Designing an antibody Fv against a DUF5348 domain-containing protein

The target is a DUF5348 domain-containing protein from Clostridium porci: MEVQKALTELTFFKKEIEEEILKLQELTYTKDERFLYSNITFIKSDLEYIAESIDYLNKPIVQTGYLHTEDGHIYIDDFLLQAGDCIEVFIDNEWVSVDIFYVRGQLQAEFLTSHLEEGTIPSRIRMTTEEFSLRQ

The starting Fv, numbered sequentially along each chain: VH: EVQLQESGPGLVKPSETLSLTCTVSGDVSRDYRWNWIRQPPGRALEWMGYINYQGLTQYSLSLRSRITISRDTSKNQYSLRLSSVTAADTAMYYCALSDKDRRVLQYWGQGTTVTVSS VL: DIVLTQSPSSLSASVGDRVTITCRASESLYYRSRNYLHWFQQKPGKAPKLLIYLASGLQSGVPSRFSGSGSGTDFTLTISSLQPEDFATYYCQQSLGGYWTFGQGTKLEIK

In silico complex, binder last:
Amino acid sequence: MEVQKALTELTFFKKEIEEEILKLQELTYTKDERFLYSNITFIKSDLEYIAESIDYLNKPIVQTGYLHTEDGHIYIDDFLLQAGDCIEVFIDNEWVSVDIFYVRGQLQAEFLTSHLEEGTIPSRIRMTTEEFSLRQ
Amino acid sequence: EVQLQESGPGLVKPSETLSLTCTVSGDVSRDYRWNWIRQPPGRALEWMGYINYQGLTQYSLSLRSRITISRDTSKNQYSLRLSSVTAADTAMYYCALSDKDRRVLQYWGQGTTVTVSS
Amino acid sequence: DIVLTQSPSSLSASVGDRVTITCRASESLYYRSRNYLHWFQQKPGKAPKLLIYLASGLQSGVPSRFSGSGSGTDFTLTISSLQPEDFATYYCQQSLGGYWTFGQGTKLEIK
Repeated sequence: MEVQKALTELTFFKKEIEEEILKLQELTYTKDERFLYSNITFIKSDLEYIAESIDYLNKPIVQTGYLHTEDGHIYIDDFLLQAGDCIEVFIDNEWVSVDIFYVRGQLQAEFLTSHLEEGTIPSRIRMTTEEFSLRQ
Repeated sequence: EVQLQESGPGLVKPSETLSLTCTVSGDVSRDYRWNWIRQPPGRALEWMGYINYQGLTQYSLSLRSRITISRDTSKNQYSLRLSSVTAADTAMYYCALSDKDRRVLQYWGQGTTVTVSS
Repeated sequence: DIVLTQSPSSLSASVGDRVTITCRASESLYYRSRNYLHWFQQKPGKAPKLLIYLASGLQSGVPSRFSGSGSGTDFTLTISSLQPEDFATYYCQQSLGGYWTFGQGTKLEIK
């Protein structure tokens, strides 16, 4: 199966995942069912993560450019990044996911902090149109 | 089943370089990260750094000026070099694998003790 | 670095007791529907053993008397009925971002 078709099929299946997540929000259990309840609650958390991962892969690339640092901020060209962003960088002919996070009040990029000042790393970020509009 | 084995000299002189190798056996996905963790006698665990399949590294801030982690993908081996050691670097050293998805240190070696002494 | 503070630093308990150990993070460990907080057991002279991953997931082969809970900055490891083999030191560990840290440990003595 080609990977684009696989993503399309997973996107279809995500709707069923979301329906199950909703059903699992209002669980009742007896004292003897604590083990089952705990395991189902963790399965619900895994389903939420799977749904978000499928959503991530469907988000359009809204900014491409070079990753750089200026005055303690991190950018892809003119686009300001913030903690919690997940970006993709191009290294060794592959796109690699990189998280943006705070360390002691300074913004950091996983793996890449010491190289950000060079501005030579091709980078991109995925966002929904709605998310992107809030960042403008 | 994934198994890890640390190897290297148990004694290192002050100011020299500590050098350890971790050999990994079993099926190891390209999605793992290779970690070094150490534990001074009677003290807490300290994460030192990791390396991914592509050779990208992330080092703890306290060690980043002295540490090098490298990987030989053809041999399923990775190594730790820690330069300019002092007695404070005396510890049990572990290699461990974490997956990139859950970021959990699932597989650990048995550890090897390194003593820094004249 | 994210500081993880465990409480208590040590405790004694009897077989059959319910034991709770807490871990507080200096920053939220929640990211994309997950809390990147894990619990380990370490016995003297042995490598750490994973008990709980992602705050509440029970690792394969770990007895069901172990459970984890919490979100954000506050996390708890619970042993519902303490057994003699549970004598160990317990560590929380976070894997958020690129700088991983362990808590200082909690030493559990059976008495």

Every structure here, and every gain, loss or lack of effect, is a computed estimate rather than a measurement.

Design 1. Three changes come together: Y to W at VH position 50, R to G at VL position 34 and G to A at VL position 98. The design is predicted to bind far more weakly than its parent, the starting Fv, which is kept. In the parent, VH Y50 hydrogen-bonds to target E110 and lies against target F111, VL R34 rests on target Y49, and VL G98 grazes target F101. Tryptophan lacks tyrosine's hydroxyl and glycine has no side chain to pack, but the new complex cannot be modelled reliably, so the cause stays open.

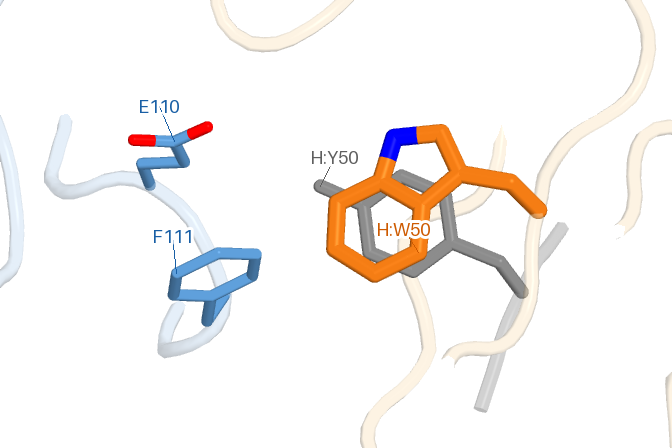
Y to W at VH position 50, with the old side chain in gray, the new one in orange and target E110 and F111 in blue. Each close-up shows one of several predicted models, with close polar atoms joined by dashes; a bond that most other predictions lack is treated as absent in the text.

Design 2. Changing S to G at VL position 56, in CDR-L2, gives a predicted gain, and this design becomes the parent. Serine and glycine alike only brush target F42. Elsewhere, VL S33 settles against target Y49, but VH R102 loses its salt bridge to target D46 and VL R18 nears the like-charged target R34. These contacts do not clearly explain the gain; glycine's backbone freedom may help the loop sit better.

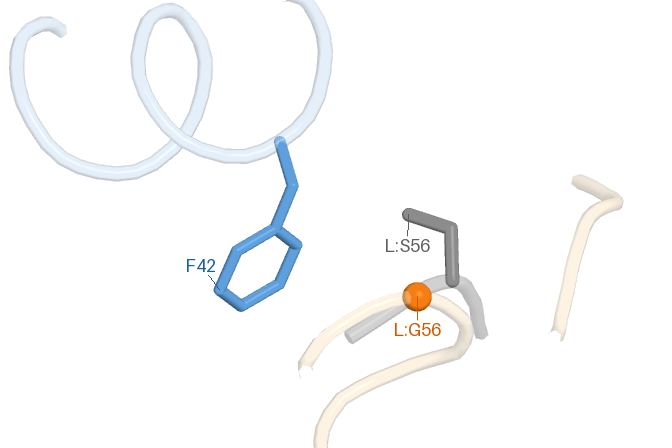
S to G at VL position 56, beside target F42.

Design 3. VL takes three changes: Y to F at position 53, G to W at position 56 and Y to W at position 99. The result is inferior by the score and is set aside. VL F53 still meets target F42, VL W56 reaches target S45, and VL W99 adds target Q108 to its predecessor's packing on target F101 and V103. VL S33, however, leaves target Y49. The larger rings touch more of the target without a net benefit, though no one change can be blamed.

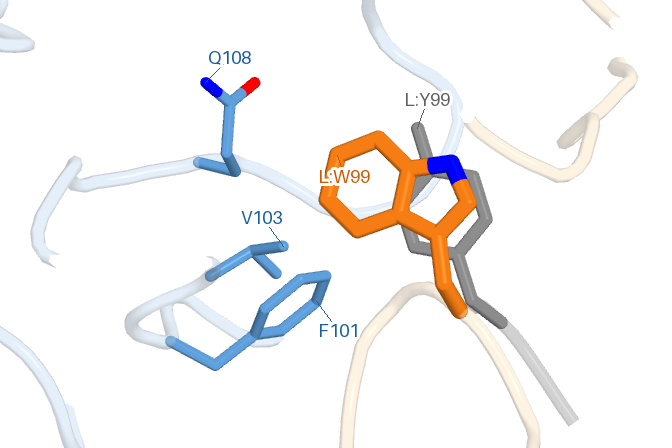
Y to W at VL position 99, with target F101, V103 and Q108.

Design 4. L to N at VH position 56, in CDR-H2, is predicted to destabilize the complex, so the parent stands. Leucine packs against target I91 and F111, whereas asparagine keeps only F111. A polar amide is probably a poor substitute for a hydrocarbon side chain on this hydrophobic patch.

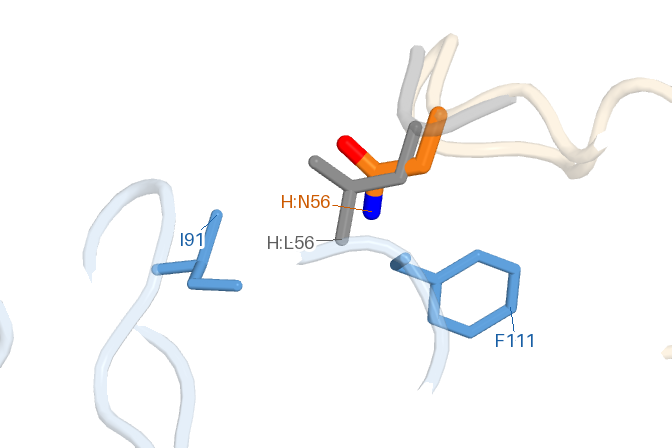
L to N at VH position 56, with target I91 and F111.

Design 5. With Q to N at VH position 54, also in CDR-H2, predicted binding is about unchanged, and the parent is kept. In this parent the glutamine only skims target I91, D92, E94 and V96, and asparagine does the same. Shortening a loosely engaged side chain apparently costs little.

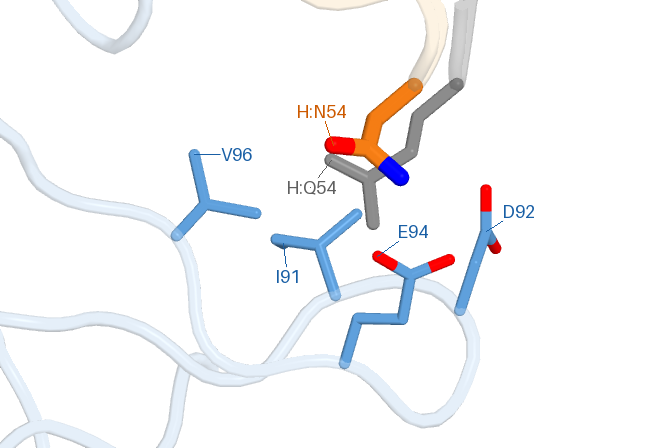
Q to N at VH position 54, near target I91, D92, E94 and V96.

Design 6. T to I at VH position 57 is about level with the parent by the score and is not adopted. Threonine grazes target F111, and isoleucine extends that faint contact to target L112. VH N52, VH L56 and VL Y99 gain packing on target F111, V96 and Q108 respectively, while VL S33 loses target Y49. This CDR-H2 position seems too peripheral for added hydrophobicity to matter.

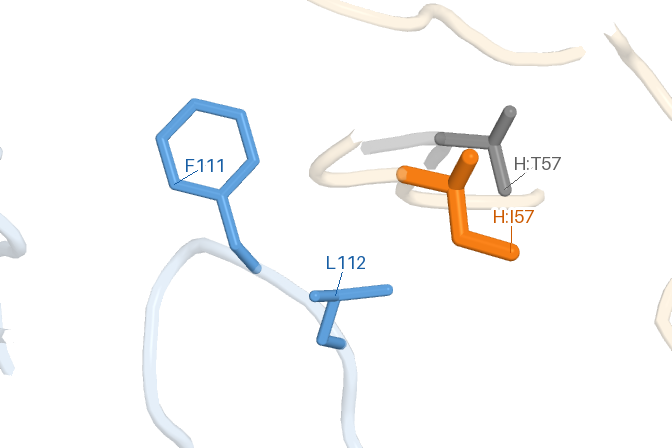
T to I at VH position 57, beside target F111 and L112.

Design 7. Changing R to I at VL position 32, in CDR-L1, brings a predicted loss, and the parent stays. Arginine lies loosely near target Y49, E52, Y56 and C86, while isoleucine presses on E52. VH picks up contacts with target F111 and D46, but VL Y31 and S33 lose their packing on target D99 and Y49. Replacing a positive charge with a nonpolar group beside a glutamate is plausibly unfavorable, and it may unsettle the loop.

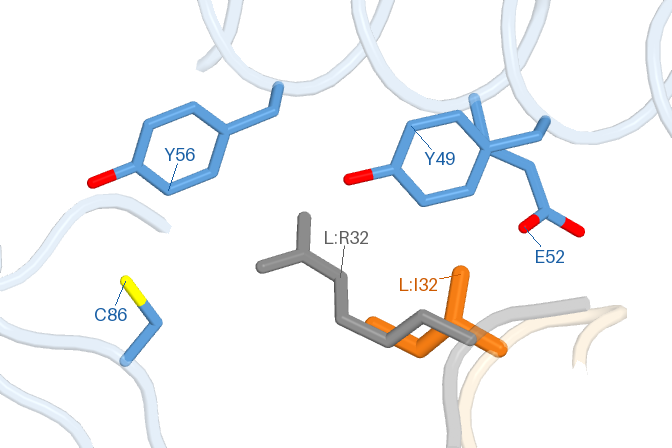
R to I at VL position 32, with target Y49, E52, Y56 and C86.

Design 8. L to Y at VL position 54, in CDR-L2, is predicted to destabilize the complex severely and is dropped. Leucine sits firmly against target F42, which tyrosine hardly reaches. Farther away, VH R30 loses its salt bridge to target E94, and VH D101 bonds to target Y49 through its backbone instead of its side chain. New VH contacts with target F111 do not compensate. The long, rigid ring probably cannot fit where leucine does, shifting the wider interface.

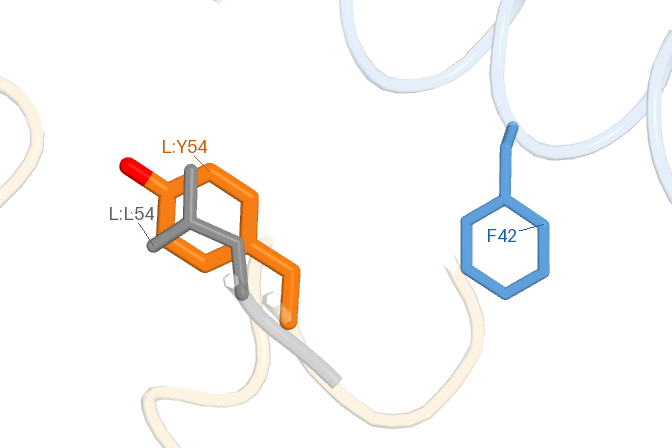
L to Y at VL position 54, beside target F42.

Design 9. Q to F at VH position 54 is neutral by the score, so the parent is retained. Phenylalanine turns glutamine's light touch on target I91, D92, E94 and V96 into real packing, and VH N52 meets target F111. The benefit of covering nonpolar residues may be offset by the cost of shielding acidic ones from water.

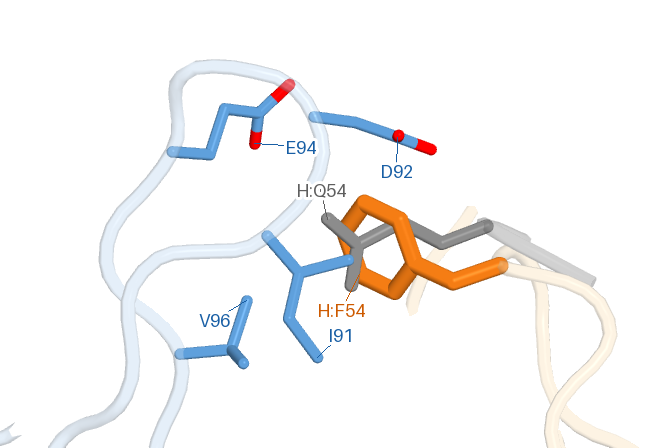
Q to F at VH position 54, with target I91, D92, E94 and V96.

Design 10. With G to N at VL position 97, in CDR-L3, the Fv is predicted to bind more tightly and becomes the new parent. Glycine scarcely contacts target F101, whereas asparagine packs against it. VL Y99 also gains a hydrogen bond to target Q108, VH N52 packs on target F111, and VH Q58 bonds to the backbone of that phenylalanine. A modest side chain seems to fill spare room beside target F101.

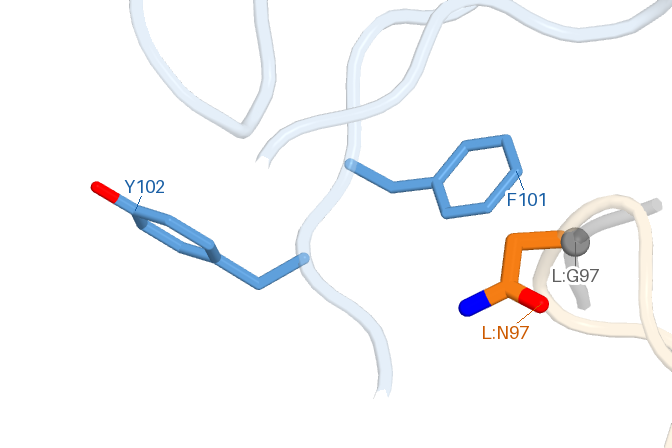
G to N at VL position 97, with target F101 and Y102.

Design 11. This design combines R to Y at VH position 33, Y to K at VL position 31 and Y to D at VL position 99. It is superior by the score, and all three changes pass into the new parent. VH Y33 gives up arginine's salt bridge to target E110 but still packs on target F111. VL K31 trades tyrosine's packing and backbone hydrogen bond at target G84 for a salt bridge to target D99. VL D99 keeps contact with target V103 but lets go of target F101 and Q108. In CDR-H2, VH Y53 now bonds to target E94, VH Q54 leaves target V96 and bonds to the backbone of target I91, and VH Q58 packs on target E110. The new charge pair and this rearrangement may both help, but their effects cannot be separated.

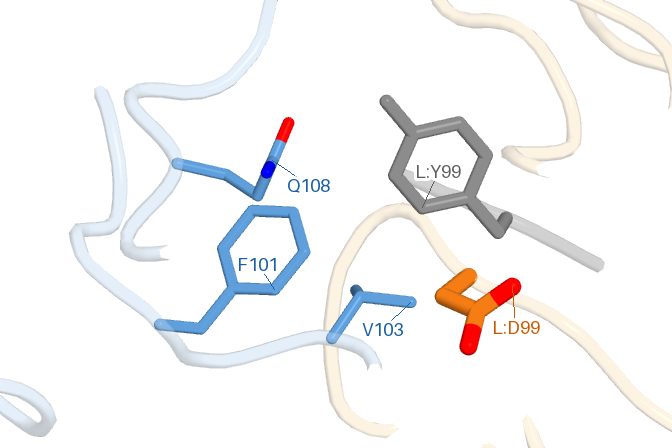
Y to D at VL position 99, with target F101, V103 and Q108.

Design 12. L to H at VH position 56 is predicted to bind more weakly, leaving the parent in place. Histidine keeps leucine's packing on target I91 and F111 and even adds a hydrogen bond to target D92, so the contacts alone do not explain the loss. As with asparagine, burying polar atoms on this patch may cost more than it returns.

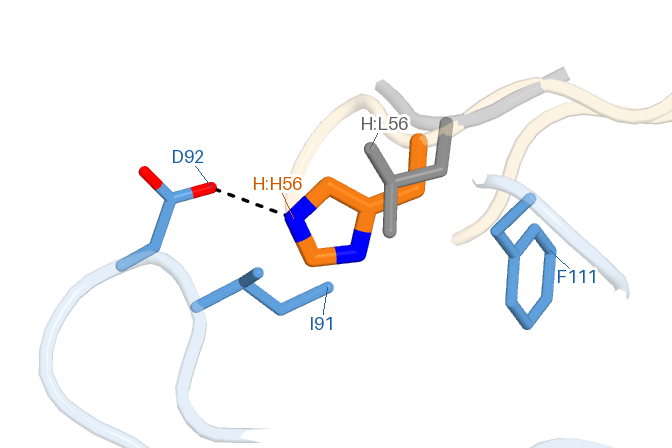
L to H at VH position 56, with target I91, D92 and F111.

Design 13. G to M at VL position 98, in CDR-L3, gives a predicted loss and is not kept. Methionine packs on target F101, which glycine only brushes, but VH Q58 loses its packing on target E110 and its bond to the target F111 backbone. Added bulk here may nudge the neighboring VH loop off the target.

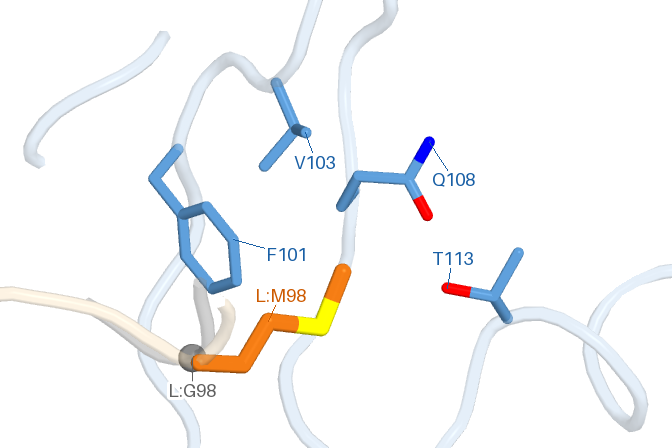
G to M at VL position 98, with target F101, V103, Q108 and T113.

Design 14. The changes are Y to K at VH position 50, R to K at VH position 103 and R to L at VL position 34. Together they are predicted to destabilize the complex, and the parent stands. VH K50 replaces a hydrogen bond to target E110 with a salt bridge and stays on target F111. VH K103 still pairs with target D99, and VL L34 still lies on target Y49. VH R102 regains target D46 and VH Q54 turns to target E94 and V96, but the CDR-H2 contacts gained in design 11 disappear. That may be the cost, though it cannot be traced to a single change.

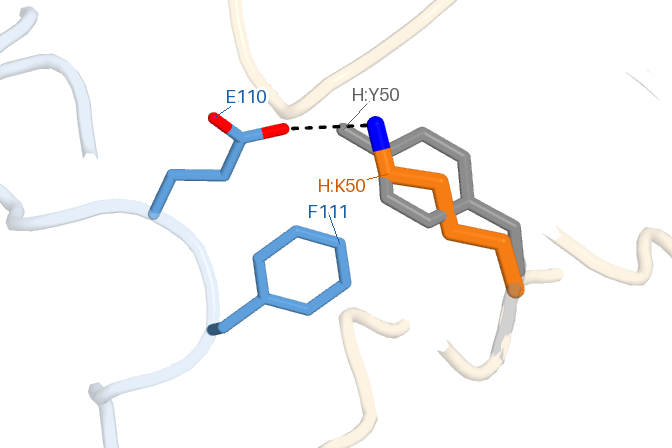
Y to K at VH position 50, with target E110 and F111.

Design 15. Here L to V at VH position 56 accompanies R to Y at VL position 32 and D to T at VL position 99. The design is far inferior by the score and is discarded. VH V56 still contacts target I91 and F111. VL Y32 leaves target Y56, where arginine now rests, to pack on target Y49, E52 and D99 and hydrogen-bond to the last. VL T99 loses target V103 and finds no stable partner. New hydrogen bonds link VH Q54 to target E94 and the VL S33 backbone to target E52, but VH N52, Y53 and Q54 lose their previous contacts. Any of the changes could contribute.

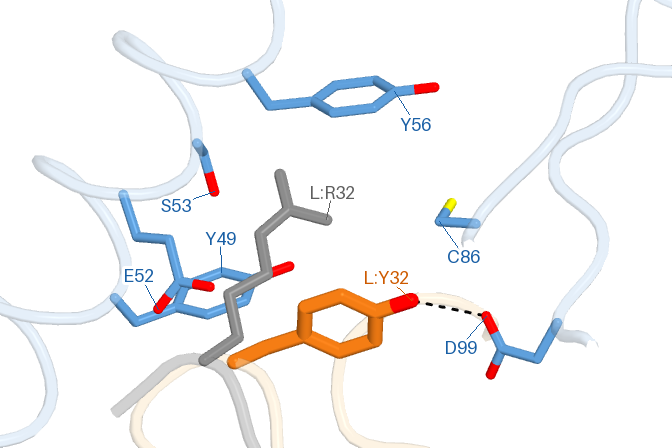
R to Y at VL position 32, with target Y49, E52, Y56 and D99.

Design 16. G to S at VL position 57, in CDR-L2, yields a predicted loss, so the parent is kept. Either residue only grazes target F42, but with serine, VL Y53 and L54 both lose their packing on that ring. Glycine probably permits a loop shape that holds these neighbors in place.

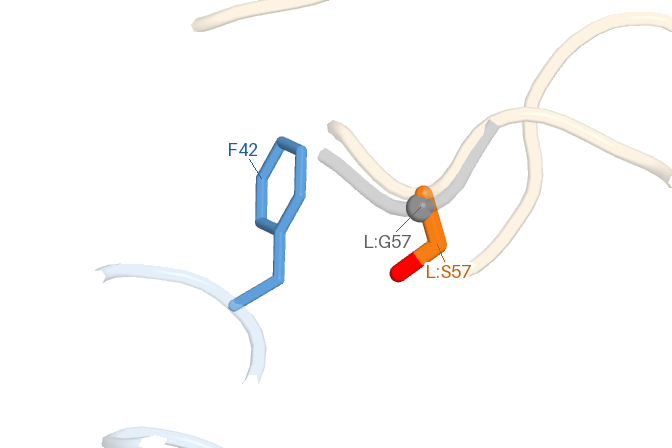
G to S at VL position 57, beside target F42.

The best overall is design 11, which is predicted to bind far more tightly than the starting Fv and has a confidently modelled interface. It carries R to Y at VH position 33 and, in VL, Y to K at position 31, S to G at 56, G to N at 97 and Y to D at 99.

Its sequence is: VH: EVQLQESGPGLVKPSETLSLTCTVSGDVSRDYYWNWIRQPPGRALEWMGYINYQGLTQYSLSLRSRITISRDTSKNQYSLRLSSVTAADTAMYYCALSDKDRRVLQYWGQGTTVTVSS VL: DIVLTQSPSSLSASVGDRVTITCRASESLYKRSRNYLHWFQQKPGKAPKLLIYLAGGLQSGVPSRFSGSGSGTDFTLTISSLQPEDFATYYCQQSLNGDWTFGQGTKLEIK

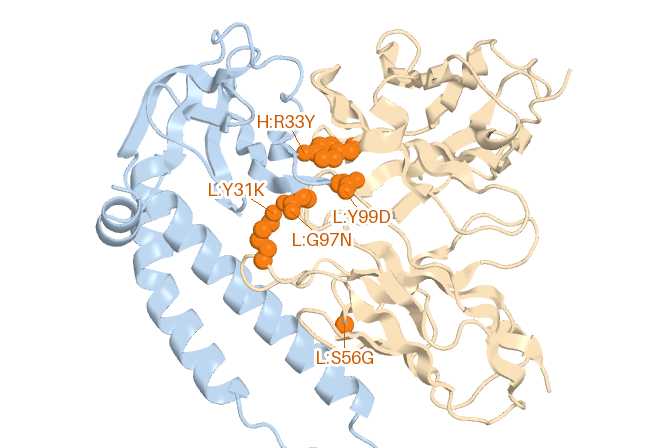
The whole final complex, with the target in pale blue, the Fv in pale orange and side chains that differ from the start as orange spheres.

The predictions favor a binder that covers this target's exposed hydrophobic residues with well-fitted side chains. Target F111 is surrounded by VH Y33, Y50, N52, L56 and Q58, with leucine preferred over polar residues at VH 56, where it also meets target I91. Target F42 is best served by leucine at VL 54, alongside VL Y53 and with glycines at VL 56 and 57. Target F101 favors asparagine over glycine at VL 97, while VL 98 does best left as glycine.

The best model also matches acidic target residues with bases or hydrogen-bond donors: target D99 with VL K31 and VH R103, target E94 with VH R30 and Y53, target E110 with VH Y50, and target E52 with VL S33. Target Y49 is held by VH D101 and VL S33 and R34, and arginine is the preferred residue at VL 32. VH 54 and 57 tolerate the substitutions tried. The predictions argue against tyrosine at VL 54, extra bulk at VL 57 or 98, and polar groups at VH 56, even where such a change adds a contact of its own.